Designing a nanobody against a CENP-V/GFA domain

The surface this nanobody covers belongs to a CENP-V/GFA domain-containing protein from Rhodobacterales. It is mostly strands and loops, with a little helix, and mixes aromatic, aliphatic and cysteine side chains with serines and charged groups.

Target sequence: MSHTGHCLCGAIGFAFDGPVTWVLHCHCESCRRATASPMTTFVSVPDAQLAWSGATPAAFASSPGVTRGFCPTCGSPLFYRNDSLPGETHLYVALLDDPGAFTPEGHDFLEERIVWMQPLPDTRTPHA

Starting nanobody: QVQLQESGGGLEQPGGSLRLSCATSGVTYSIRREGWYRQAPGKQRELVATFSMSVGIKYADFVEGRFTISRDNAKNTVYLQMNGLRPEDTAVYYCHALVKRRGEDSFEQYWGQGTQVTVSS

This is the structural model for those sequences.
């Protein structure tokens, strides 16, 4: 049934039921800067399933058509949205109450990874 | 800069086949998504099929298993194999790429010039 998560301080929570669109590791430089981490892992959730609770996420327009959400109290990054990818919100798997519920399917933007970062093995093959 | 060049369109009879090709050149960035759209006279441009390394292949419902998208990485070319053609498939088919530049988190869209597919009624 339901998947839940929250920011570091707990002021903002989220929930969704699934199915999700995809789960991927991202190595792009902007995501590394947004999270202060060598990579991050997203779950893409259709907007119709996504429910927010508690306080309202703050929003940062990082590029034209791109919004990155975060908790204004604790700073936790919460989501990424892009107008070029309508109808979906990318949530950080690390914020889930059970982050092990999802198995990443692969890696995005490997060419931007930090040179000492070895990618984790792919866990899925795309279905034709 | 980034250029998309389609080929393979033409006239076919119902039930026939065509293979569209889209050669991509000038790419010095990450391609997030590639695919095919179509636009019939008087209608809006609509998705046919997309491919990405991250989410794999997706088809519009109207494809109904008749079309197959594929990629030749050595040639930087995306294909759309169209079988079981119907008069309703008559449209200009456009190649599309969604590209991200290093260091940015937005995407740029690139479109080919289009190739006409006509299926006789």
């Amino acid at each position: 049934m339901s998947h839940t998560g929250h920011c570091l301080c707990g002021a903002i929570g989220f929930a969704f039921d699934g199915p999700v669109t995809w789960v991927l590791h991202c190595h792009c430089e902007s995501c590394r800067r947004a999270t202060a981490s060598p990579m991050t892992t997203f779950v893409s959730v259709p907007d119709a399933q996504l429910a927010w609770s508690g306080a309202t996420p703050a929003a940062f327009a990082s590029s034209p058509g791109v919004t990155r959400g975060f908790c204004p109290t604790c700073g936790s990054p919460l989501f990424y949205r892009n107008d070029s990818l309508p109808g979906e919100t990318h949530l950080y798997v690390a914020l889930l109450d059970d982050p092990g519920a999802f198995t990443p399917e692969g890696h995005d933007f490997l060419e931007e990874r930090i040179v000492w970062m070895q990618p984790l093995p792919d866990t899925r093959t795309p279905h034709a | 800069q980034v250029q998309l060049q389609e080929s393979g369109g033409g006239l076919e009879q119902p039930g026939g086949s065509l293979r569209l090709s889209c050669a991509t050149s000038g790419v010095t960035y990450s391609i997030r998504r590639e695919g095919w759209y179509r636009q019939a006279p008087g209608k809006q441009r609509e998705l046919v099929a997309t491919f990405s390394m991250s989410v794999g292949i997706k088809y519009a419902d109207f494809v109904e298993g008749r079309f197959t998208i594929s990629r030749d990485n050595a040639k930087n070319t995306v294909y759309l194999q169209m079988n079981g053609l119907r008069p309703e498939d008559t449209a200009v088919y456009y190649c599309h790429a969604l590209v991200k530049r290093r260091g940015e988190d937005s995407f740029e869209q690139y479109w080919g010039q289009g190739t006409q597919v006509t299926v006789s009624s």

Residues are numbered sequentially along each chain, not by an antibody scheme. All structures and outcomes here are computed rather than measured, and real binding may differ. Each variant is made from the running best, initially the starting nanobody, and compared with it.

1. The binder with R32Y in CDR1 and L98V in CDR3 should bind the target about as avidly as the running best. One substitution exchanges a positive charge for an aromatic ring, and the other shortens a hydrophobic side chain. Neither the start nor this variant can be placed reliably on the target, so there are no contacts to compare. The start is retained.

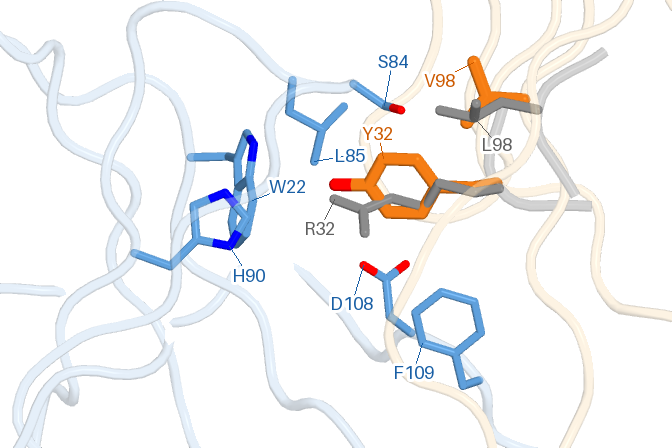
R32Y and L98V are shown with target W22, S84, L85, D108 and F109, with old side chains gray, new ones orange and target residues blue. In every panel, a dashed line is a polar contact in that particular model; the description keeps to bonds found in a majority of the models.

2. There is reason to expect that G103R and F107K, both in CDR3, make binding weaker. The loop gives up a flexible glycine and an aromatic ring for two positive charges. Either loss could matter, but the binding geometry is uncertain before and after, and the cause stays open.

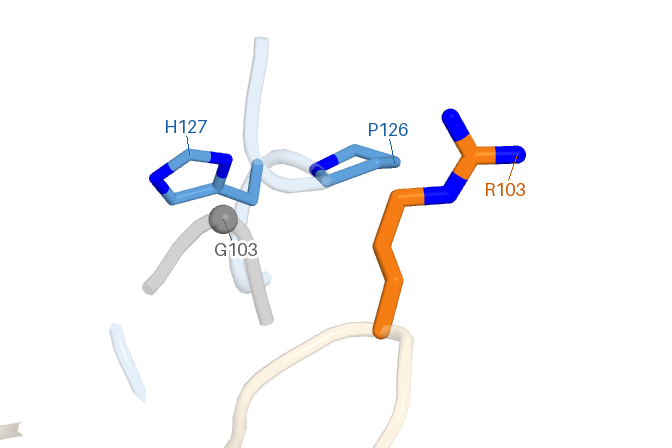
G103R is shown with target P126 and H127, the old binder laid onto the new pose.

3. As for S30A and R33Y in CDR1 with G103R and D105E in CDR3, this binder is predicted to hold the target more loosely. No dependable contacts explain the result. G103R has now appeared in two poorer variants, but always in company, so it cannot be singled out.

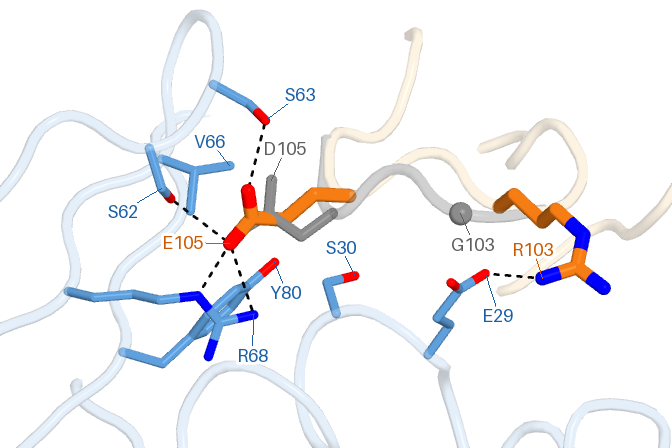
D105E and G103R are shown with target E29, S30, S62, S63, R68 and Y80.

4. Assuming the binder acquires S54V in CDR2 and D105Y in CDR3, the complex is expected to be about as stable as before. A definite pose does emerge where there was none. V54 rests against target L24, while Y105 settles among target C26, C28, C31, F42, Y80, H90 and F109, hydrogen bonding to H90 and, through its backbone, to Y80. This patch appears able to house an aromatic ring, yet the contacts bring no clear predicted gain, and neither substitution is kept.

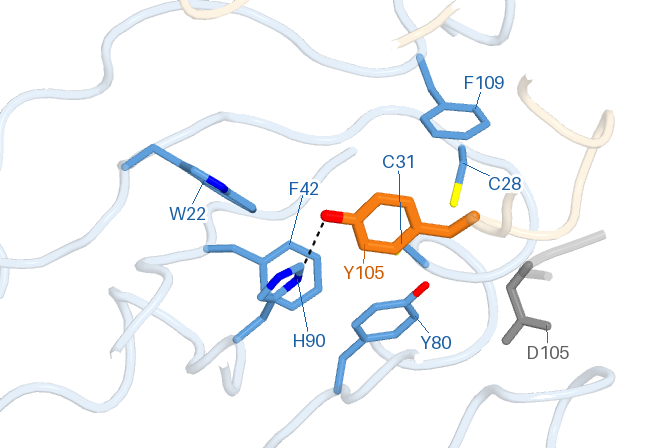
D105Y is shown with target C28, C31, F42, Y80, H90 and F109.

5. Next come L98F and R102N in CDR3. This binder is computed to bind more weakly than the running best. Position 98 becomes bulkier, and position 102 trades a long, positive side chain for a short amide. Without a trustworthy pose, we cannot tell which matters.

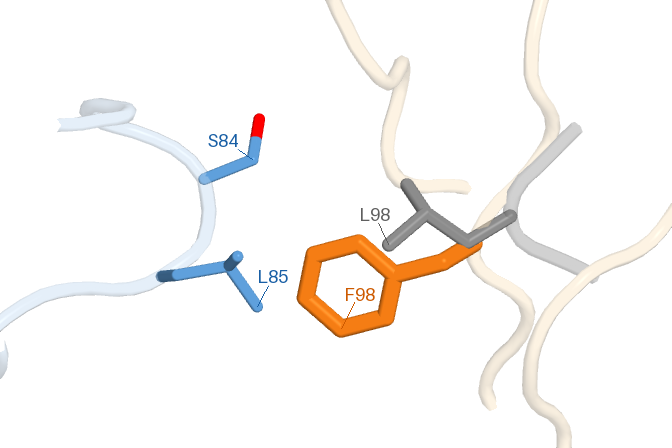
L98F is shown with target S84 and L85.

6. The binder with S54E in CDR2 and K100E, G103N and F107W in CDR3 should bind less avidly than the running best. Its placement is unresolved. Adding two acids and removing a lysine may suit this surface poorly, since the target already carries E105, D108 and E112, but that is an inference from charge alone.

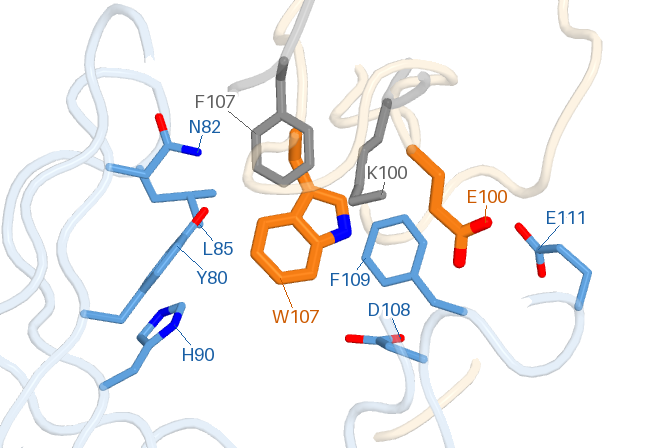
F107W and K100E are shown with target N82, L85, D108, F109 and E111.

7. We can expect V55Y in CDR2, together with D105E, F107N and Q109S in CDR3, to weaken binding. Again no reliable contacts are available. Every variant so far that replaces binder F107 fares worse, which suggests that the phenylalanine is useful, although other substitutions accompany it each time.

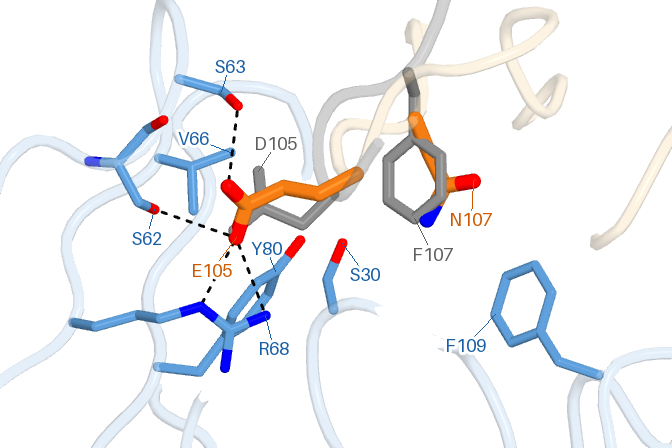
D105E and F107N are shown with target S62, S63, R68, Y80 and F109.

8. With V55T in CDR2 and R102E in CDR3, the prediction is looser binding. Threonine keeps roughly the shape of valine while adding a hydroxyl, and glutamate reverses the charge at 102. The modelled complex is too uncertain to separate these effects, and the start remains the running best.

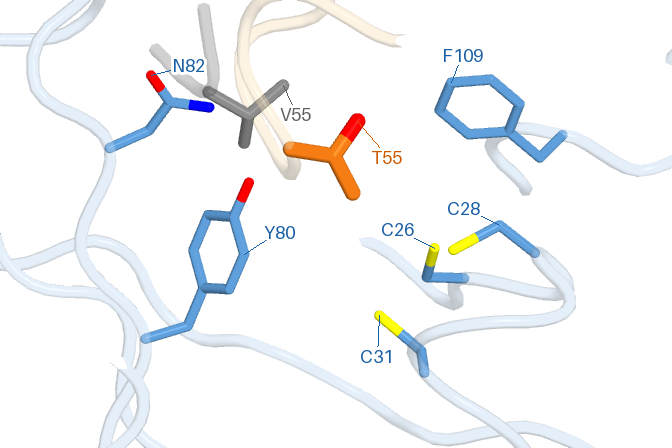
V55T is shown with target C26, C28, C31, Y80, N82 and F109, the old binder laid onto the new pose.

9. If the binder acquires R32K in CDR1 and E104Y in CDR3, the complex should be more stable. The previously unsettled binder now takes a defined position. K32 forms a salt bridge with target D108 and lies against target F109, whereas Y104 only grazes target S30. Lysine plausibly suits this spot because its charged tip can meet the acid while its carbon chain meets the ring. Removing the negative charge at 104 may also help, so the credit belongs to the pair. Both are carried forward.

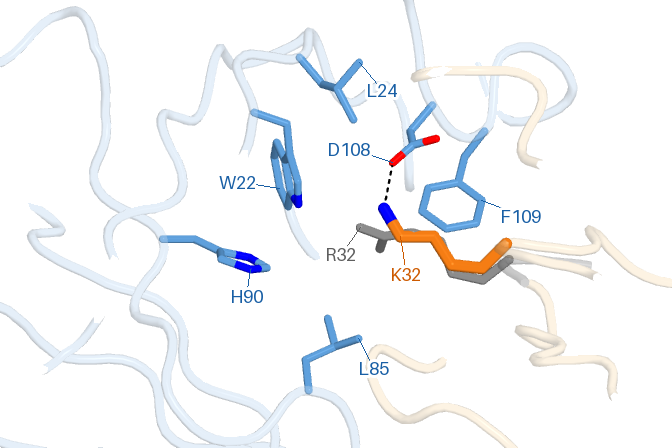
R32K is shown with target W22, L24, L85, H90, D108 and F109.

10. Consider S54K in CDR2 and R102N in CDR3. This binder is predicted to bind far more weakly than the running best. Beforehand, S54 touches target L24 and hydrogen bonds to target D108. Binder R102 bonds to the backbone of target E111 and leans on target E112, though it also sits near the like charge of the target's own R32. Afterwards the pose is no longer reliable. Any relief of repulsion seems outweighed by lost contacts or a poorly accommodated lysine, and the pair is dropped.

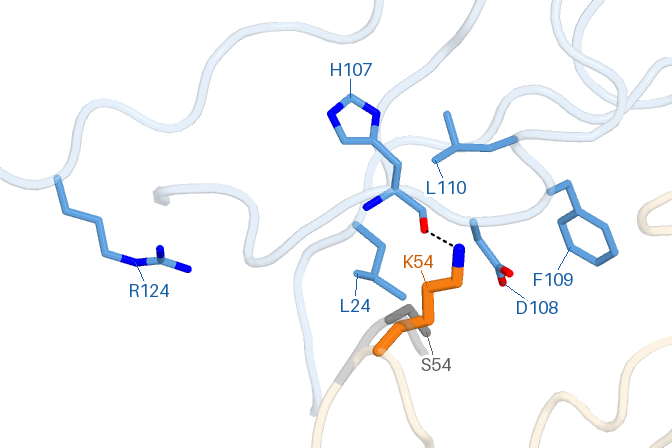
S54K is shown with target L24, H107, D108, F109 and R124.

11. The binder with S52N in CDR2 and D105S in CDR3 should bind far less avidly than the running best. S52 has no consistent target contact, but D105 is well connected: it makes a salt bridge to target R68, hydrogen bonds to target S62 and S63, and a backbone bond to target Y80. The variant loses its defined pose and is set aside. Serine cannot replace that charge, so D105S is the likelier cause, though an effect of N52 on its own loop is not excluded.

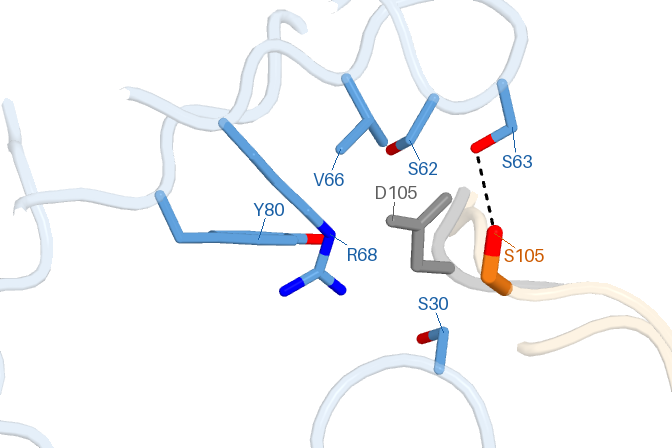
D105S is shown with target S30, S62, S63, V66, R68 and Y80.

12. There is reason to expect that K32Y in CDR1 and S54Q in CDR2 make binding stronger. Y32 gives up the salt bridge to target D108, keeps contact with target F109 and adds target L85. Q54 preserves the serine's contact with target L24 and hydrogen bond to D108, and also reaches target W22, while binder V55 loses its hold on W22 and L24. The new nonpolar contacts may repay these losses. Tyrosine at 32 brought no gain in variant 1, so its value may depend on context, or Q54 may supply the benefit. Both enter the running best.

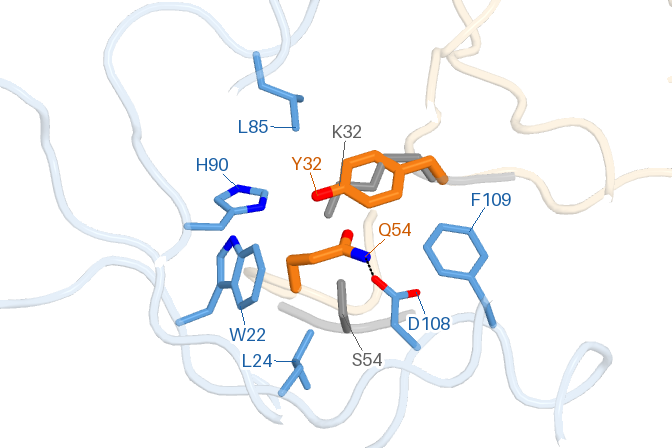
S54Q and K32Y are shown with target W22, L24, L85, D108 and F109, the old binder laid onto the new pose.

13. As for M53S in CDR2 with L98V, D105E and Q109A in CDR3, this binder is predicted to bind far more tightly. Position 53 loses its contact with target G106, and V98, like the leucine, merely brushes target S84 and L85. E105 retains the bonds to target S62, S63 and R68 but lets go of V66 and Y80. A109 now sits against target S84 and bonds to it through the binder backbone, where glutamine made no lasting contact. The whole pose shifts: binder R33 gains a salt bridge to target E88, Y32 leaves target L85 and hydrogen bonds to target D108, and binder S30 parts from target F109 and E111. Three smaller side chains and a longer acid may let the nanobody seat itself better, but none is tested alone. All four are kept.

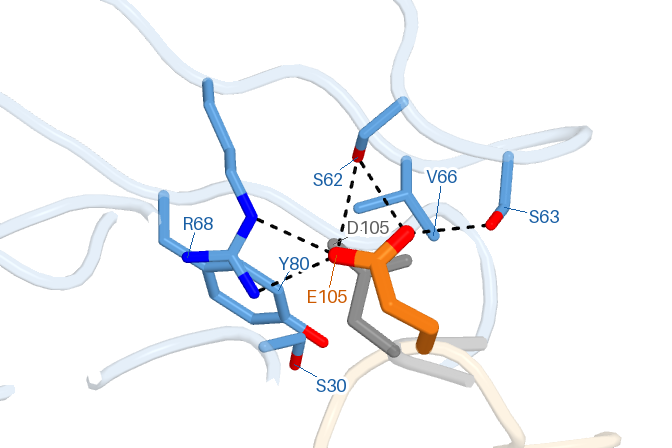
D105E is shown with target S30, S62, S63, V66, R68 and Y80.

14. Assuming the binder acquires R33Y in CDR1 and V98F in CDR3, the complex is expected to be far less stable. R33 had been lying against target L85 and pairing with target E88, with V98 just in reach of target S84 and L85. The variant cannot be positioned with confidence. Tyrosine cannot form the salt bridge, and phenylalanine may crowd the neighboring target loop. Either could explain the loss, and neither is kept.

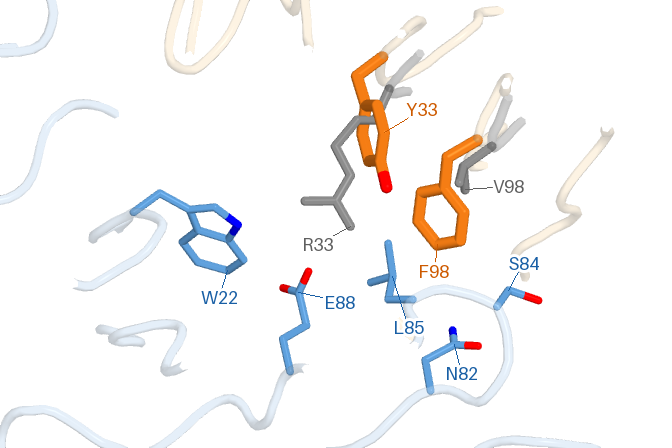
V98F and R33Y are shown with target W22, N82, S84, L85 and E88.

15. Consider E34I in CDR1 and E108D in CDR3. This binder is computed to bind more weakly than the running best. Position 34 makes no regular target contact in either form, and either acid at 108 only skims target S84. Elsewhere, binder K100 gains a salt bridge to target E111, while the backbone of F107 loses its hydrogen bond to target S84. The direct contacts do not explain the decline, which may reflect a small rearrangement of CDR3. The running best stands.

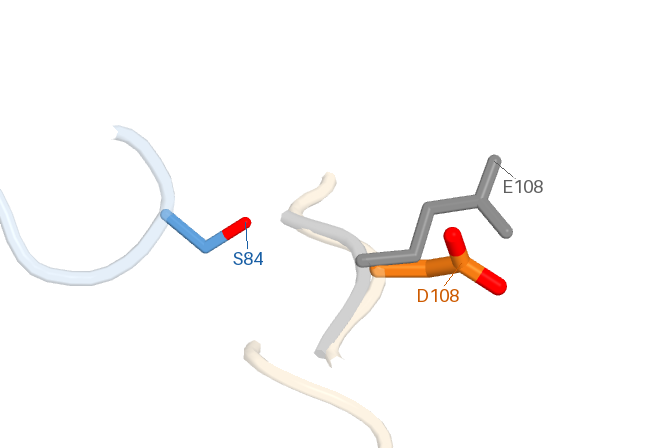
E108D is shown with target S84.

The best design overall is variant 13, which is predicted to bind far better than the start and has a confidently modelled interface. Relative to the start, it carries R32Y, M53S, S54Q, L98V, E104Y, D105E and Q109A.

Final sequence: QVQLQESGGGLEQPGGSLRLSCATSGVTYSIYREGWYRQAPGKQRELVATFSSQVGIKYADFVEGRFTISRDNAKNTVYLQMNGLRPEDTAVYYCHAVVKRRGYESFEAYWGQGTQVTVSS

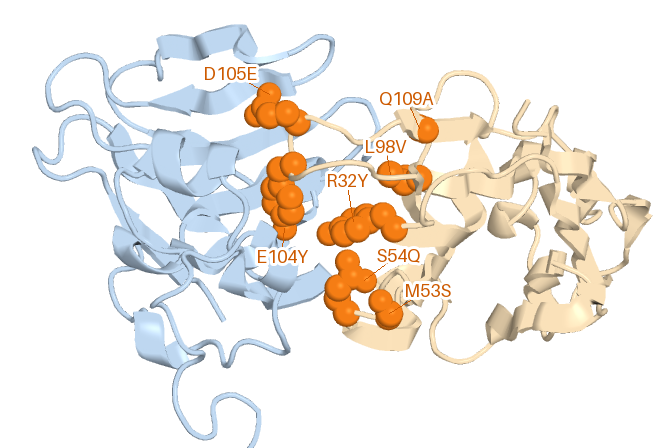
The whole final complex is shown with the target pale blue, the binder pale orange and the side chains that differ from the start as orange spheres.

What does this target want from a binder? In CDR3, the predictions favor an aromatic ring beside an acid. In the final complex, Y104 lies among target C26, C28, C31, F42, Y80 and F109 and hydrogen bonds to D108, while E105 engages target S62, S63 and R68. Binder F107 covers target N82, L85 and F109, and its backbone and that of the small A109 both bond to target S84.

In CDR1 and CDR2, the predictions favor arginine at 33 opposite target E88, and neutral hydrogen-bonding side chains, Y32 and Q54, beside target D108. Binder V55 again meets target W22 and L24 in the final complex, and K58 pairs with target E105. The framework aromatics Y37 and W111 rest on target P86.

The predictions disfavor removing the acid at binder position 105 once it pairs with target R68, replacing R33, R102 or F107, placing a charge at 54, and enlarging 98 to phenylalanine. Each caution rests on variants with several substitutions, so treat it as a lead for testing singly.